Biochemist: The target is an S-adenosyl-L-methionine hydroxide adenosyltransferase C-terminal domain-containing protein from Planctomycetota, possibly just one domain of it.

Its sequence is: MPNRLSGKVVEVDAAGNLLTDITVASLSAVPRESTTRVVVDEHETFGLHPESHSQPSMTLVAIAETGQNLKIVLVDDSASAMLGVRVGALVEVHW

The starting minibinder, of 63 residues, is: MPRVEVRRRGNRLFLKIIVDGDPYDFQDFFDRDYRPELRRLGPFRALFNQLPDGSHLVVLRFD

The two are predicted to dock like this:
């Protein structure tokens, strides 16, 4: 089986975070380390992080919290506004 | 030394720069050593990532 999962951005929240249709449950076998690459549109970030991450400001982060869907954030800013990404954008996870 | 990729998306230009650097305070290093020269190309916004090999990916958006 390929080491790839695909989905899309289904909602942009008030902070500009990108909410996807990829359930974190579906990522249970995917490594959380930086070998995992998450791509939204043409922009990439590495690793799957908890909500309690300590990533620096202006860092693009893929958040994979148990019981939630994969979410892409730009710390302290709007991922949607910075990247020009809207609902419907392609999301892929590669490992 | 830095690797540079240019990506166009609609009427926006994204410049991707991969730079080795101290993983701590990389944004200060970027602001000191790179931002003054890059601002000569026009105003931009930047975001930051760290690649698996420890290098830094900086994505610039020029309006």
């Amino acid at each position: 089986m390929p080491n790839r999962l695909s989905g899309k951005v289904v909602e942009v929240d008030a902070a500009g975070n990108l909410l996807t249709d990829i359930t974190v449950a579906s990522l249970s076998a995917v490594p959380r380390e930086s070998t995992t690459r998450v791509v939204v549109d043409e922009h990439e970030t590495f690793g799957l992080h908890p909500e309690s991450h300590s990533q620096p400001s202006m860092t693009l982060v893929a958040i994979a919290e148990t019981g939630q869907n994969l979410k892409i954030v730009l710390v302290d800013d709007s991922a949607s506004a910075m990247l020009g990404v809207r609902v419907g954008a392609l999301v892929e996870v590669h490992w | 030394m830095p690797r540079v990729e240019v990506r166009r998306r609609g009427n926006r230009l994204f410049l991707k720069i991969i730079v080795d650097g101290d993983p701590y305070d990389f944004q200060d290093f970027f602001d000191r050593d790179y931002r003054p020269e890059l601002r000569r190309l026009g105003p931009f916004r930047a975001l930051f990532n760290q690649l698996p090999d420890g290098s830094h990916l900086v994505v610039l958006r020029f309006d």

What is the site like?

Structural biologist: It combines exposed strands around target Glu44 to Phe46 and Met58 to Leu60, neighbouring loops, and a helical patch carrying Met82 and Leu83. All structures and binding outcomes here come from computation, not measurement.

Biochemist: Every substitution I name is in the binder. What about leucine in place of Gly21, with alanine in place of Leu60?

Structural biologist: Gly21 in a loop and Leu60 in strand 4 make no lasting target contact. Predicted affinity is higher, so this mutant becomes the current lead. Neither new residue engages the target, but binder Arg12 gains a hydrogen bond to the backbone of target Ala81. The effect may be indirect, and neither substitution can be credited alone.

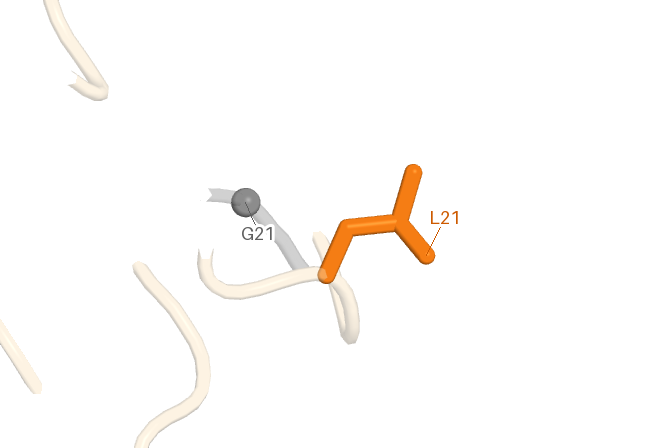
Leucine in place of binder Gly21, with old residues gray, new ones orange and target residues blue, though none is near enough to appear here. Only one of the repeated predictions is pictured each time, with dashes for its possible hydrogen bonds; the text goes by what most predictions agree on, which may be fewer bonds.

Biochemist: Building on that, arginine in place of Glu5?

Structural biologist: Glu5, in strand 1, has no regular partner on the target. Predicted affinity is about the same. Arginine finds no partner either, which probably explains why the charge reversal matters little. The current lead stays.

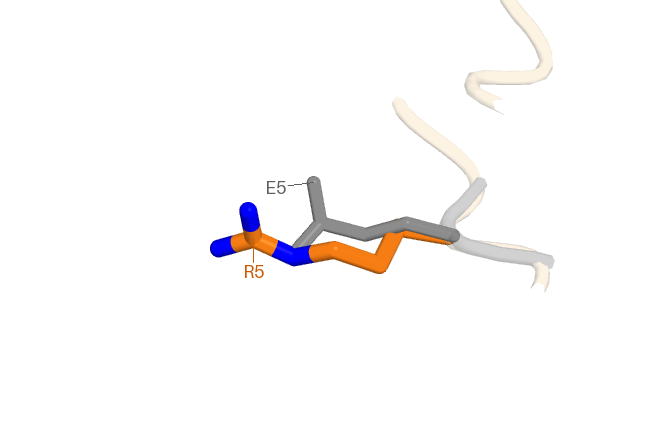
Arginine in place of binder Glu5, with no target residue nearby.

Biochemist: And isoleucine in place of Val19?

Structural biologist: This loop valine lies off the interface. There is no appreciable change in predicted affinity, and valine is kept. The slightly larger isoleucine also makes no sustained target contact.

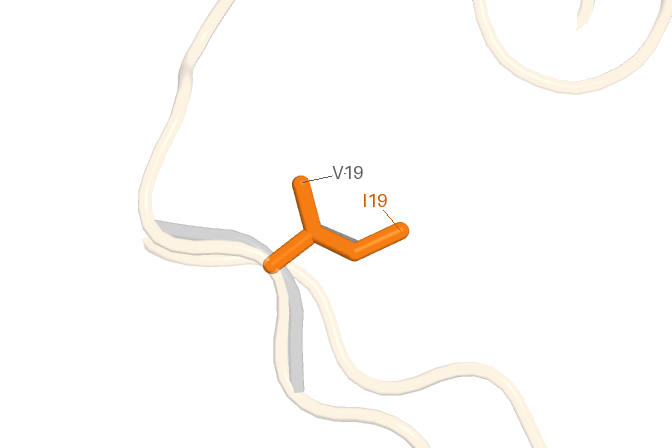
Isoleucine in place of binder Val19, with no target residue in range.

Biochemist: What does isoleucine in place of Asn49 do?

Structural biologist: Asn49, in strand 3, hydrogen-bonds to the backbone of target Glu44 and to Thr45, against which it also rests. Predicted affinity is far lower, and the mutant is dropped. It cannot be placed reliably on the target. Isoleucine's side chain cannot form hydrogen bonds, so it probably removes a polar anchor.

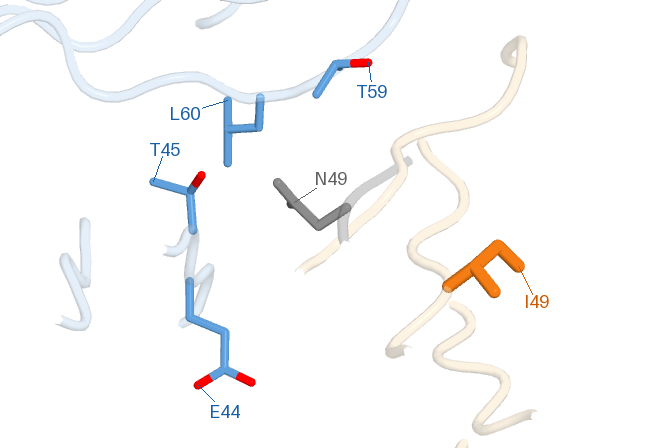
Isoleucine in place of binder Asn49, shown with target Glu44, Thr45, Thr59 and Leu60.

Biochemist: How about leucine in place of Arg9, plus methionine in place of Arg61?

Structural biologist: Arg9, in strand 1, forms a salt bridge with target Asp41. Arg61, in strand 4, hydrogen-bonds to the backbone of target Ala81 and Met82 and lies against Met82. Predicted affinity holds roughly level, so both arginines stay. In the mutant, leucine meets target Glu42 and methionine still covers Met82. Binder Arg12 switches from target Ala81 to Glu42 and His43, while binder Phe14 and Leu47 lose some packing. Gains may offset losses.

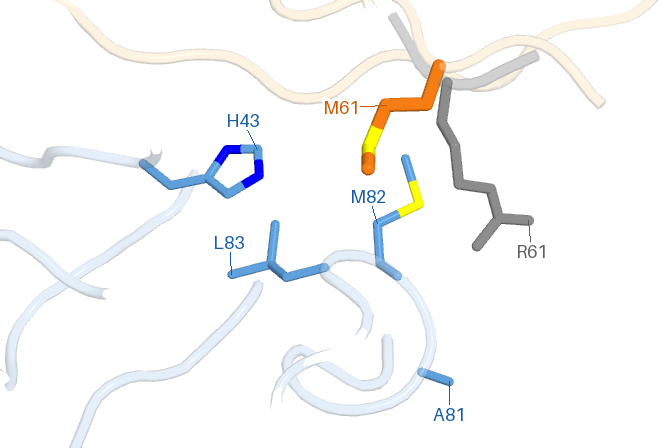
Methionine in place of binder Arg61, with target His43, Ala81, Met82 and Leu83.

Biochemist: Tyrosine in place of Phe48?

Structural biologist: Phe48, in strand 3, makes backbone-to-backbone hydrogen bonds with target Met58 and Leu60, and leans on Met58. Predicted affinity is essentially unchanged, as is the current lead. Tyrosine preserves those contacts, and binder Leu57 now touches target Glu44. The added hydroxyl seems to contribute little.

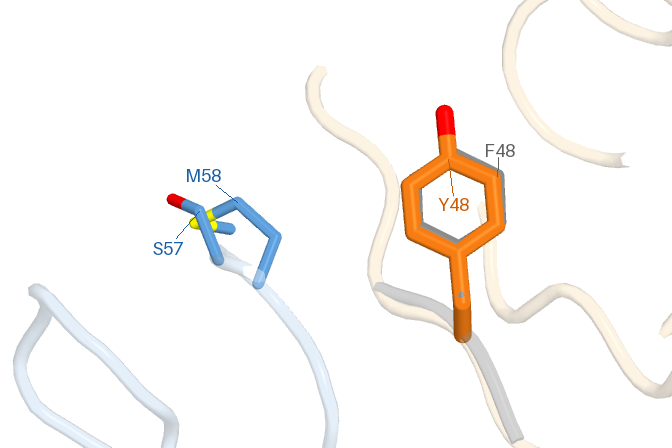
Tyrosine in place of binder Phe48, beside target Ser57 and Met58.

Biochemist: What about isoleucine in place of Val59?

Structural biologist: Val59, in strand 4, only grazes target Met82. This mutant has lower predicted affinity and is set aside. Isoleucine touches Met82 just as lightly, and binder Lys16 gains a salt bridge with target Glu44, so the contacts do not explain the decline.

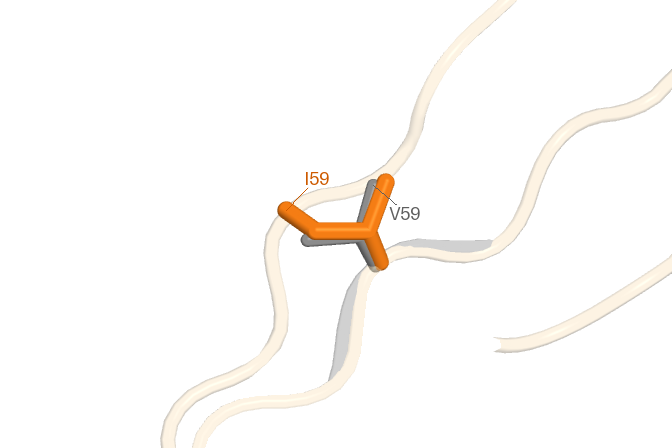
Isoleucine in place of binder Val59, with no target residue close enough to draw.

Biochemist: And lysine in place of Phe48, with histidine in place of Pro52?

Structural biologist: Phe48 pairs with the target strand and covers Met58, while Pro52, in a loop, rests on target Ser34 and Phe46. Predicted affinity comes out far lower, so neither is kept. Lysine retains the backbone pairing and hydrogen-bonds to the backbone of target Ser57, but loses the Met58 packing. Histidine contacts target Ser34 and Thr35 but leaves Phe46. Contacts of binder Arg9, Arg12 and Phe14 also shift or disappear. Lost hydrophobic packing is a plausible cause, at either position or both.

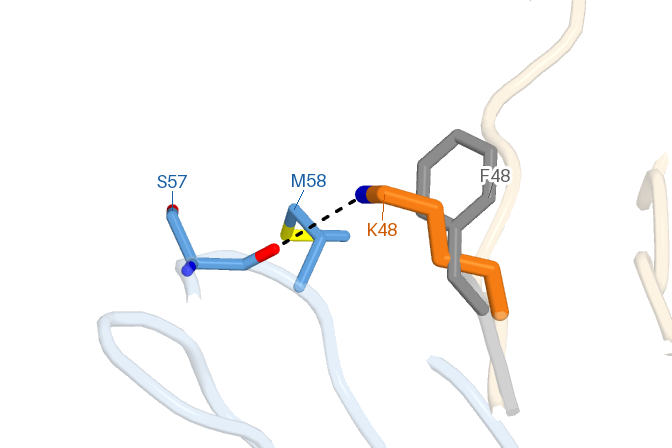
Lysine in place of binder Phe48, beside target Ser57 and Met58.

Biochemist: What happens with threonine in place of Ile18?

Structural biologist: Ile18, in strand 2, makes no persistent target contact. Predicted affinity is far higher, and this mutant becomes the current lead. Threonine does not engage the target either. However, binder Arg12 trades the backbone of target Ala81 for that of Met82 and Leu83, and binder Phe14 gains packing against target Glu42. Binder Arg9 loses target Asp41, and binder Leu47 loses target Leu74. A smaller, more polar residue may let the sheet settle differently, though the contacts do not clearly explain so large a gain.

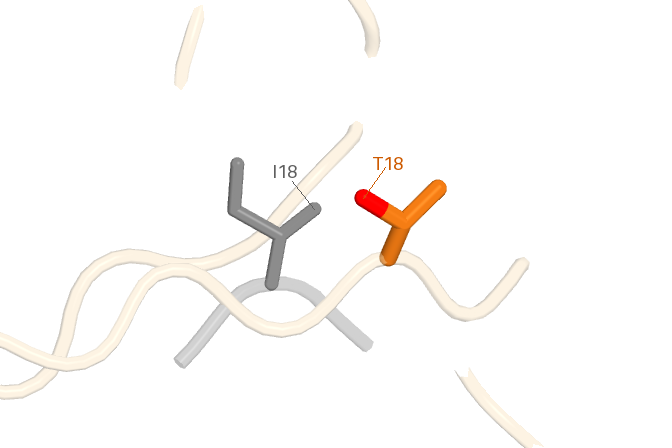
Threonine in place of binder Ile18, with no target residue nearby.

Biochemist: From there, phenylalanine in place of Pro23 and glycine in place of Leu51?

Structural biologist: Pro23, in helix 1, sits against target Pro56, and Leu51, in strand 3, against target Phe46. The pair gives far lower predicted affinity and is discarded. Phenylalanine reaches target Pro56 and Thr59, but glycine scarcely meets Phe46. Binder Leu57 picks up contact with that ring, and binder Leu47 regains target Leu74. Glycine may weaken both packing and strand, while losing proline could alter the helix. These effects cannot be separated.

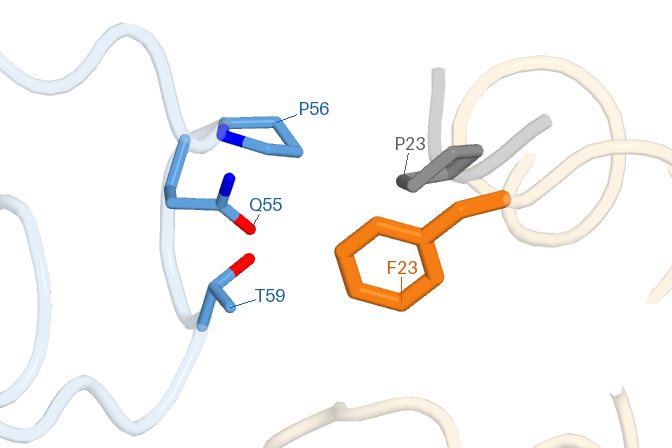
Phenylalanine in place of binder Pro23, with target Gln55, Pro56 and Thr59.

Biochemist: Aspartate in place of Arg12, together with tyrosine in place of Asn49?

Structural biologist: Arg12, in strand 2, hydrogen-bonds to the backbone of target Met82 and Leu83, and Asn49 to target Glu44 and Thr45. Predicted affinity is far lower, and the current lead stands. No dependable bound arrangement emerges. Aspartate cannot donate hydrogen bonds to backbone carbonyls, and tyrosine may be too bulky for the asparagine's niche. The earlier isoleucine mutant suggests that losing Asn49 could be enough.

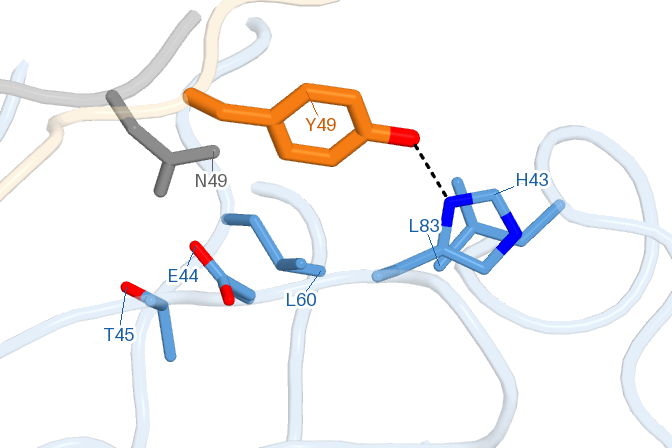
Tyrosine in place of binder Asn49, with target His43, Glu44, Thr45, Leu60 and Leu83.

Biochemist: How about threonine in place of Tyr24, with leucine in place of Ala46?

Structural biologist: Tyr24, in helix 1, hydrogen-bonds to the backbone of target Ser54 and lies against Pro56. Ala46, in strand 3, brushes target Met58 and Met82. Predicted affinity ends up much lower, so neither carries forward. Threonine loses the hydrogen bond and hardly reaches Pro56, while leucine only skims target Met58, Leu74 and Met82. Binder Leu47 and Val59 gain some packing. Losing the tyrosine's reach may be responsible, but the leucine could contribute.

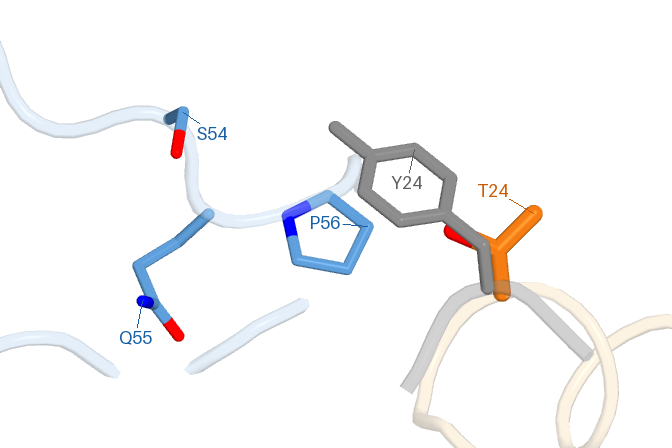
Threonine in place of binder Tyr24, with target Ser54, Gln55 and Pro56.

Biochemist: And leucine in place of Phe48?

Structural biologist: Phe48 still pairs with target Met58 and Leu60 and covers Met58. Predicted affinity hardly moves, so phenylalanine stays. Leucine keeps the Met58 pairing and packing, with a backbone hydrogen bond to target Thr59 instead of Leu60. Among other shifts, binder Asn49 loses its bond to target Glu44. Taken with tyrosine and lysine, this suggests that hydrophobic contact with Met58 matters more than an aromatic ring.

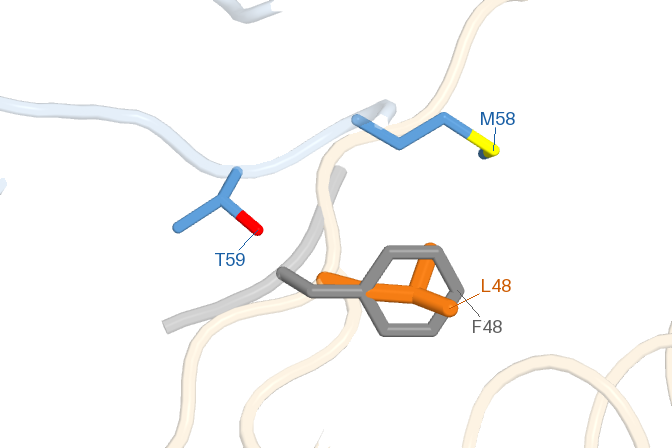
Leucine in place of binder Phe48, beside target Met58 and Thr59.

Biochemist: What of glutamate in place of Arg9, plus phenylalanine in place of Gln50?

Structural biologist: In the current lead, Arg9 forms a salt bridge with target Glu42, and Gln50, in strand 3, lightly touches target Phe46. Far lower predicted affinity rules this mutant out. Its position on the target is uncertain. Since leucine at position 9 is tolerated in another pair, repulsion from target Asp41 and Glu42 seems likelier than mere loss of the bridge. The phenylalanine could also be at fault.

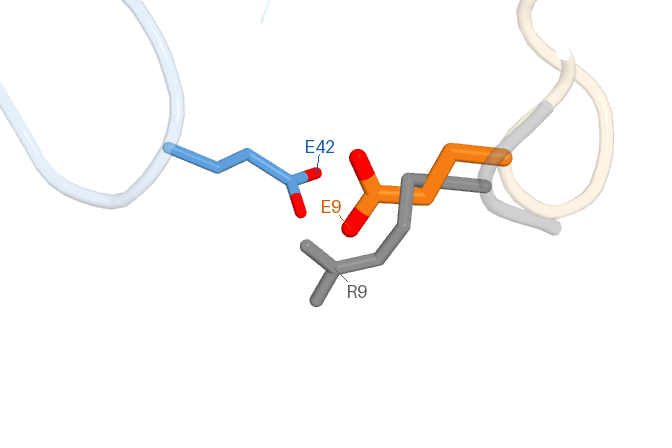
Glutamate in place of binder Arg9, with target Glu42.

Biochemist: Arginine in place of Gln27?

Structural biologist: Gln27, in helix 1, hydrogen-bonds to the backbone of target Ser57. Predicted affinity is comparable, and glutamine is retained. Arginine keeps that bond, hydrogen-bonds to target Thr59 and lies along Pro56, while binder Arg12 gains contact with target His43. The cost of ordering a long, flexible side chain may cancel these additions.

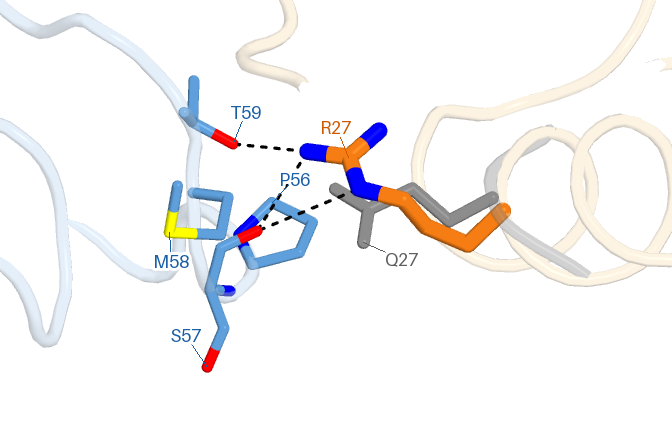
Arginine in place of binder Gln27, with target Pro56, Ser57, Met58 and Thr59.

Biochemist: And arginine in place of Leu47?

Structural biologist: Leu47, in strand 3, nestles against target Met82. Predicted affinity is far lower, so leucine stays. The mutant has no trustworthy modelled placement. Arginine probably forces a charge into the hydrophobic patch formed by target Leu60, Leu74, Met82 and Leu83.

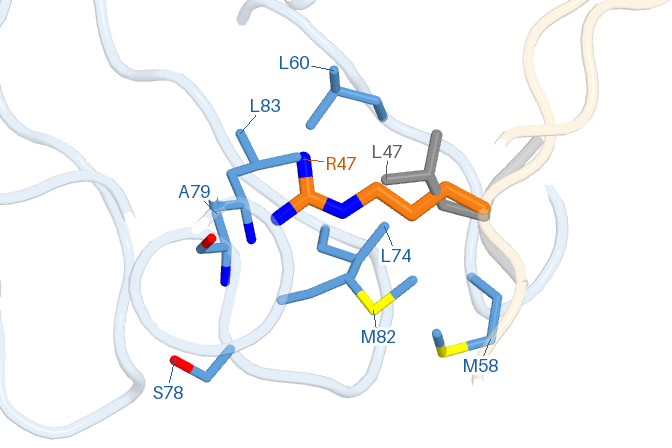
Arginine in place of binder Leu47, shown with target residues including Met58, Leu60, Leu74, Met82 and Leu83.

Biochemist: Which design is best overall?

Structural biologist: The one with threonine in place of Ile18, leucine in place of Gly21 and alanine in place of Leu60. Its predicted affinity is far higher than the starting design's, and its interface is modelled with confidence.

Its sequence is: MPRVEVRRRGNRLFLKITVDLDPYDFQDFFDRDYRPELRRLGPFRALFNQLPDGSHLVVARFD

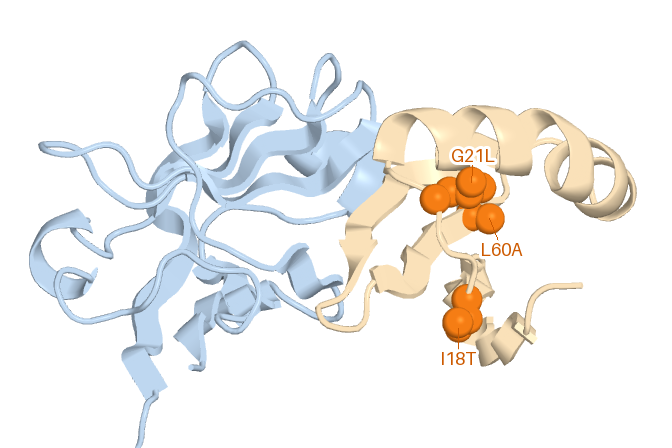
The whole final complex, with the target pale blue, the binder pale orange and the side chains that differ from the start as orange spheres.

Biochemist: So what does this target want from a binder?

Structural biologist: The predictions favor an interface built on binder strand 3. That means hydrophobic Leu47 against target Met82, an aromatic or aliphatic residue at position 48 pairing with and covering target Met58, and compact, polar Asn49 at target Glu44 and Thr45.

Paired substitutions suggest, less firmly, keeping binder Leu51 and Pro52 over target Phe46, and binder Tyr24 at target Ser54 and Pro56. Around the edge, the best design has binder Arg12 and Arg61 bonding to the target helix's backbone, and binder Arg9 and Arg45 meeting target Glu42 and Asp77.

The predictions argue against a charge at position 47, a large nonpolar residue at 49 and isoleucine at 59, and more tentatively against lysine at 48, glycine at 51 and acids at 9 or 12. Extra contacts alone need not raise predicted affinity. What the predictions favor is preserving the central contacts while varying positions off the interface, as with threonine at 18.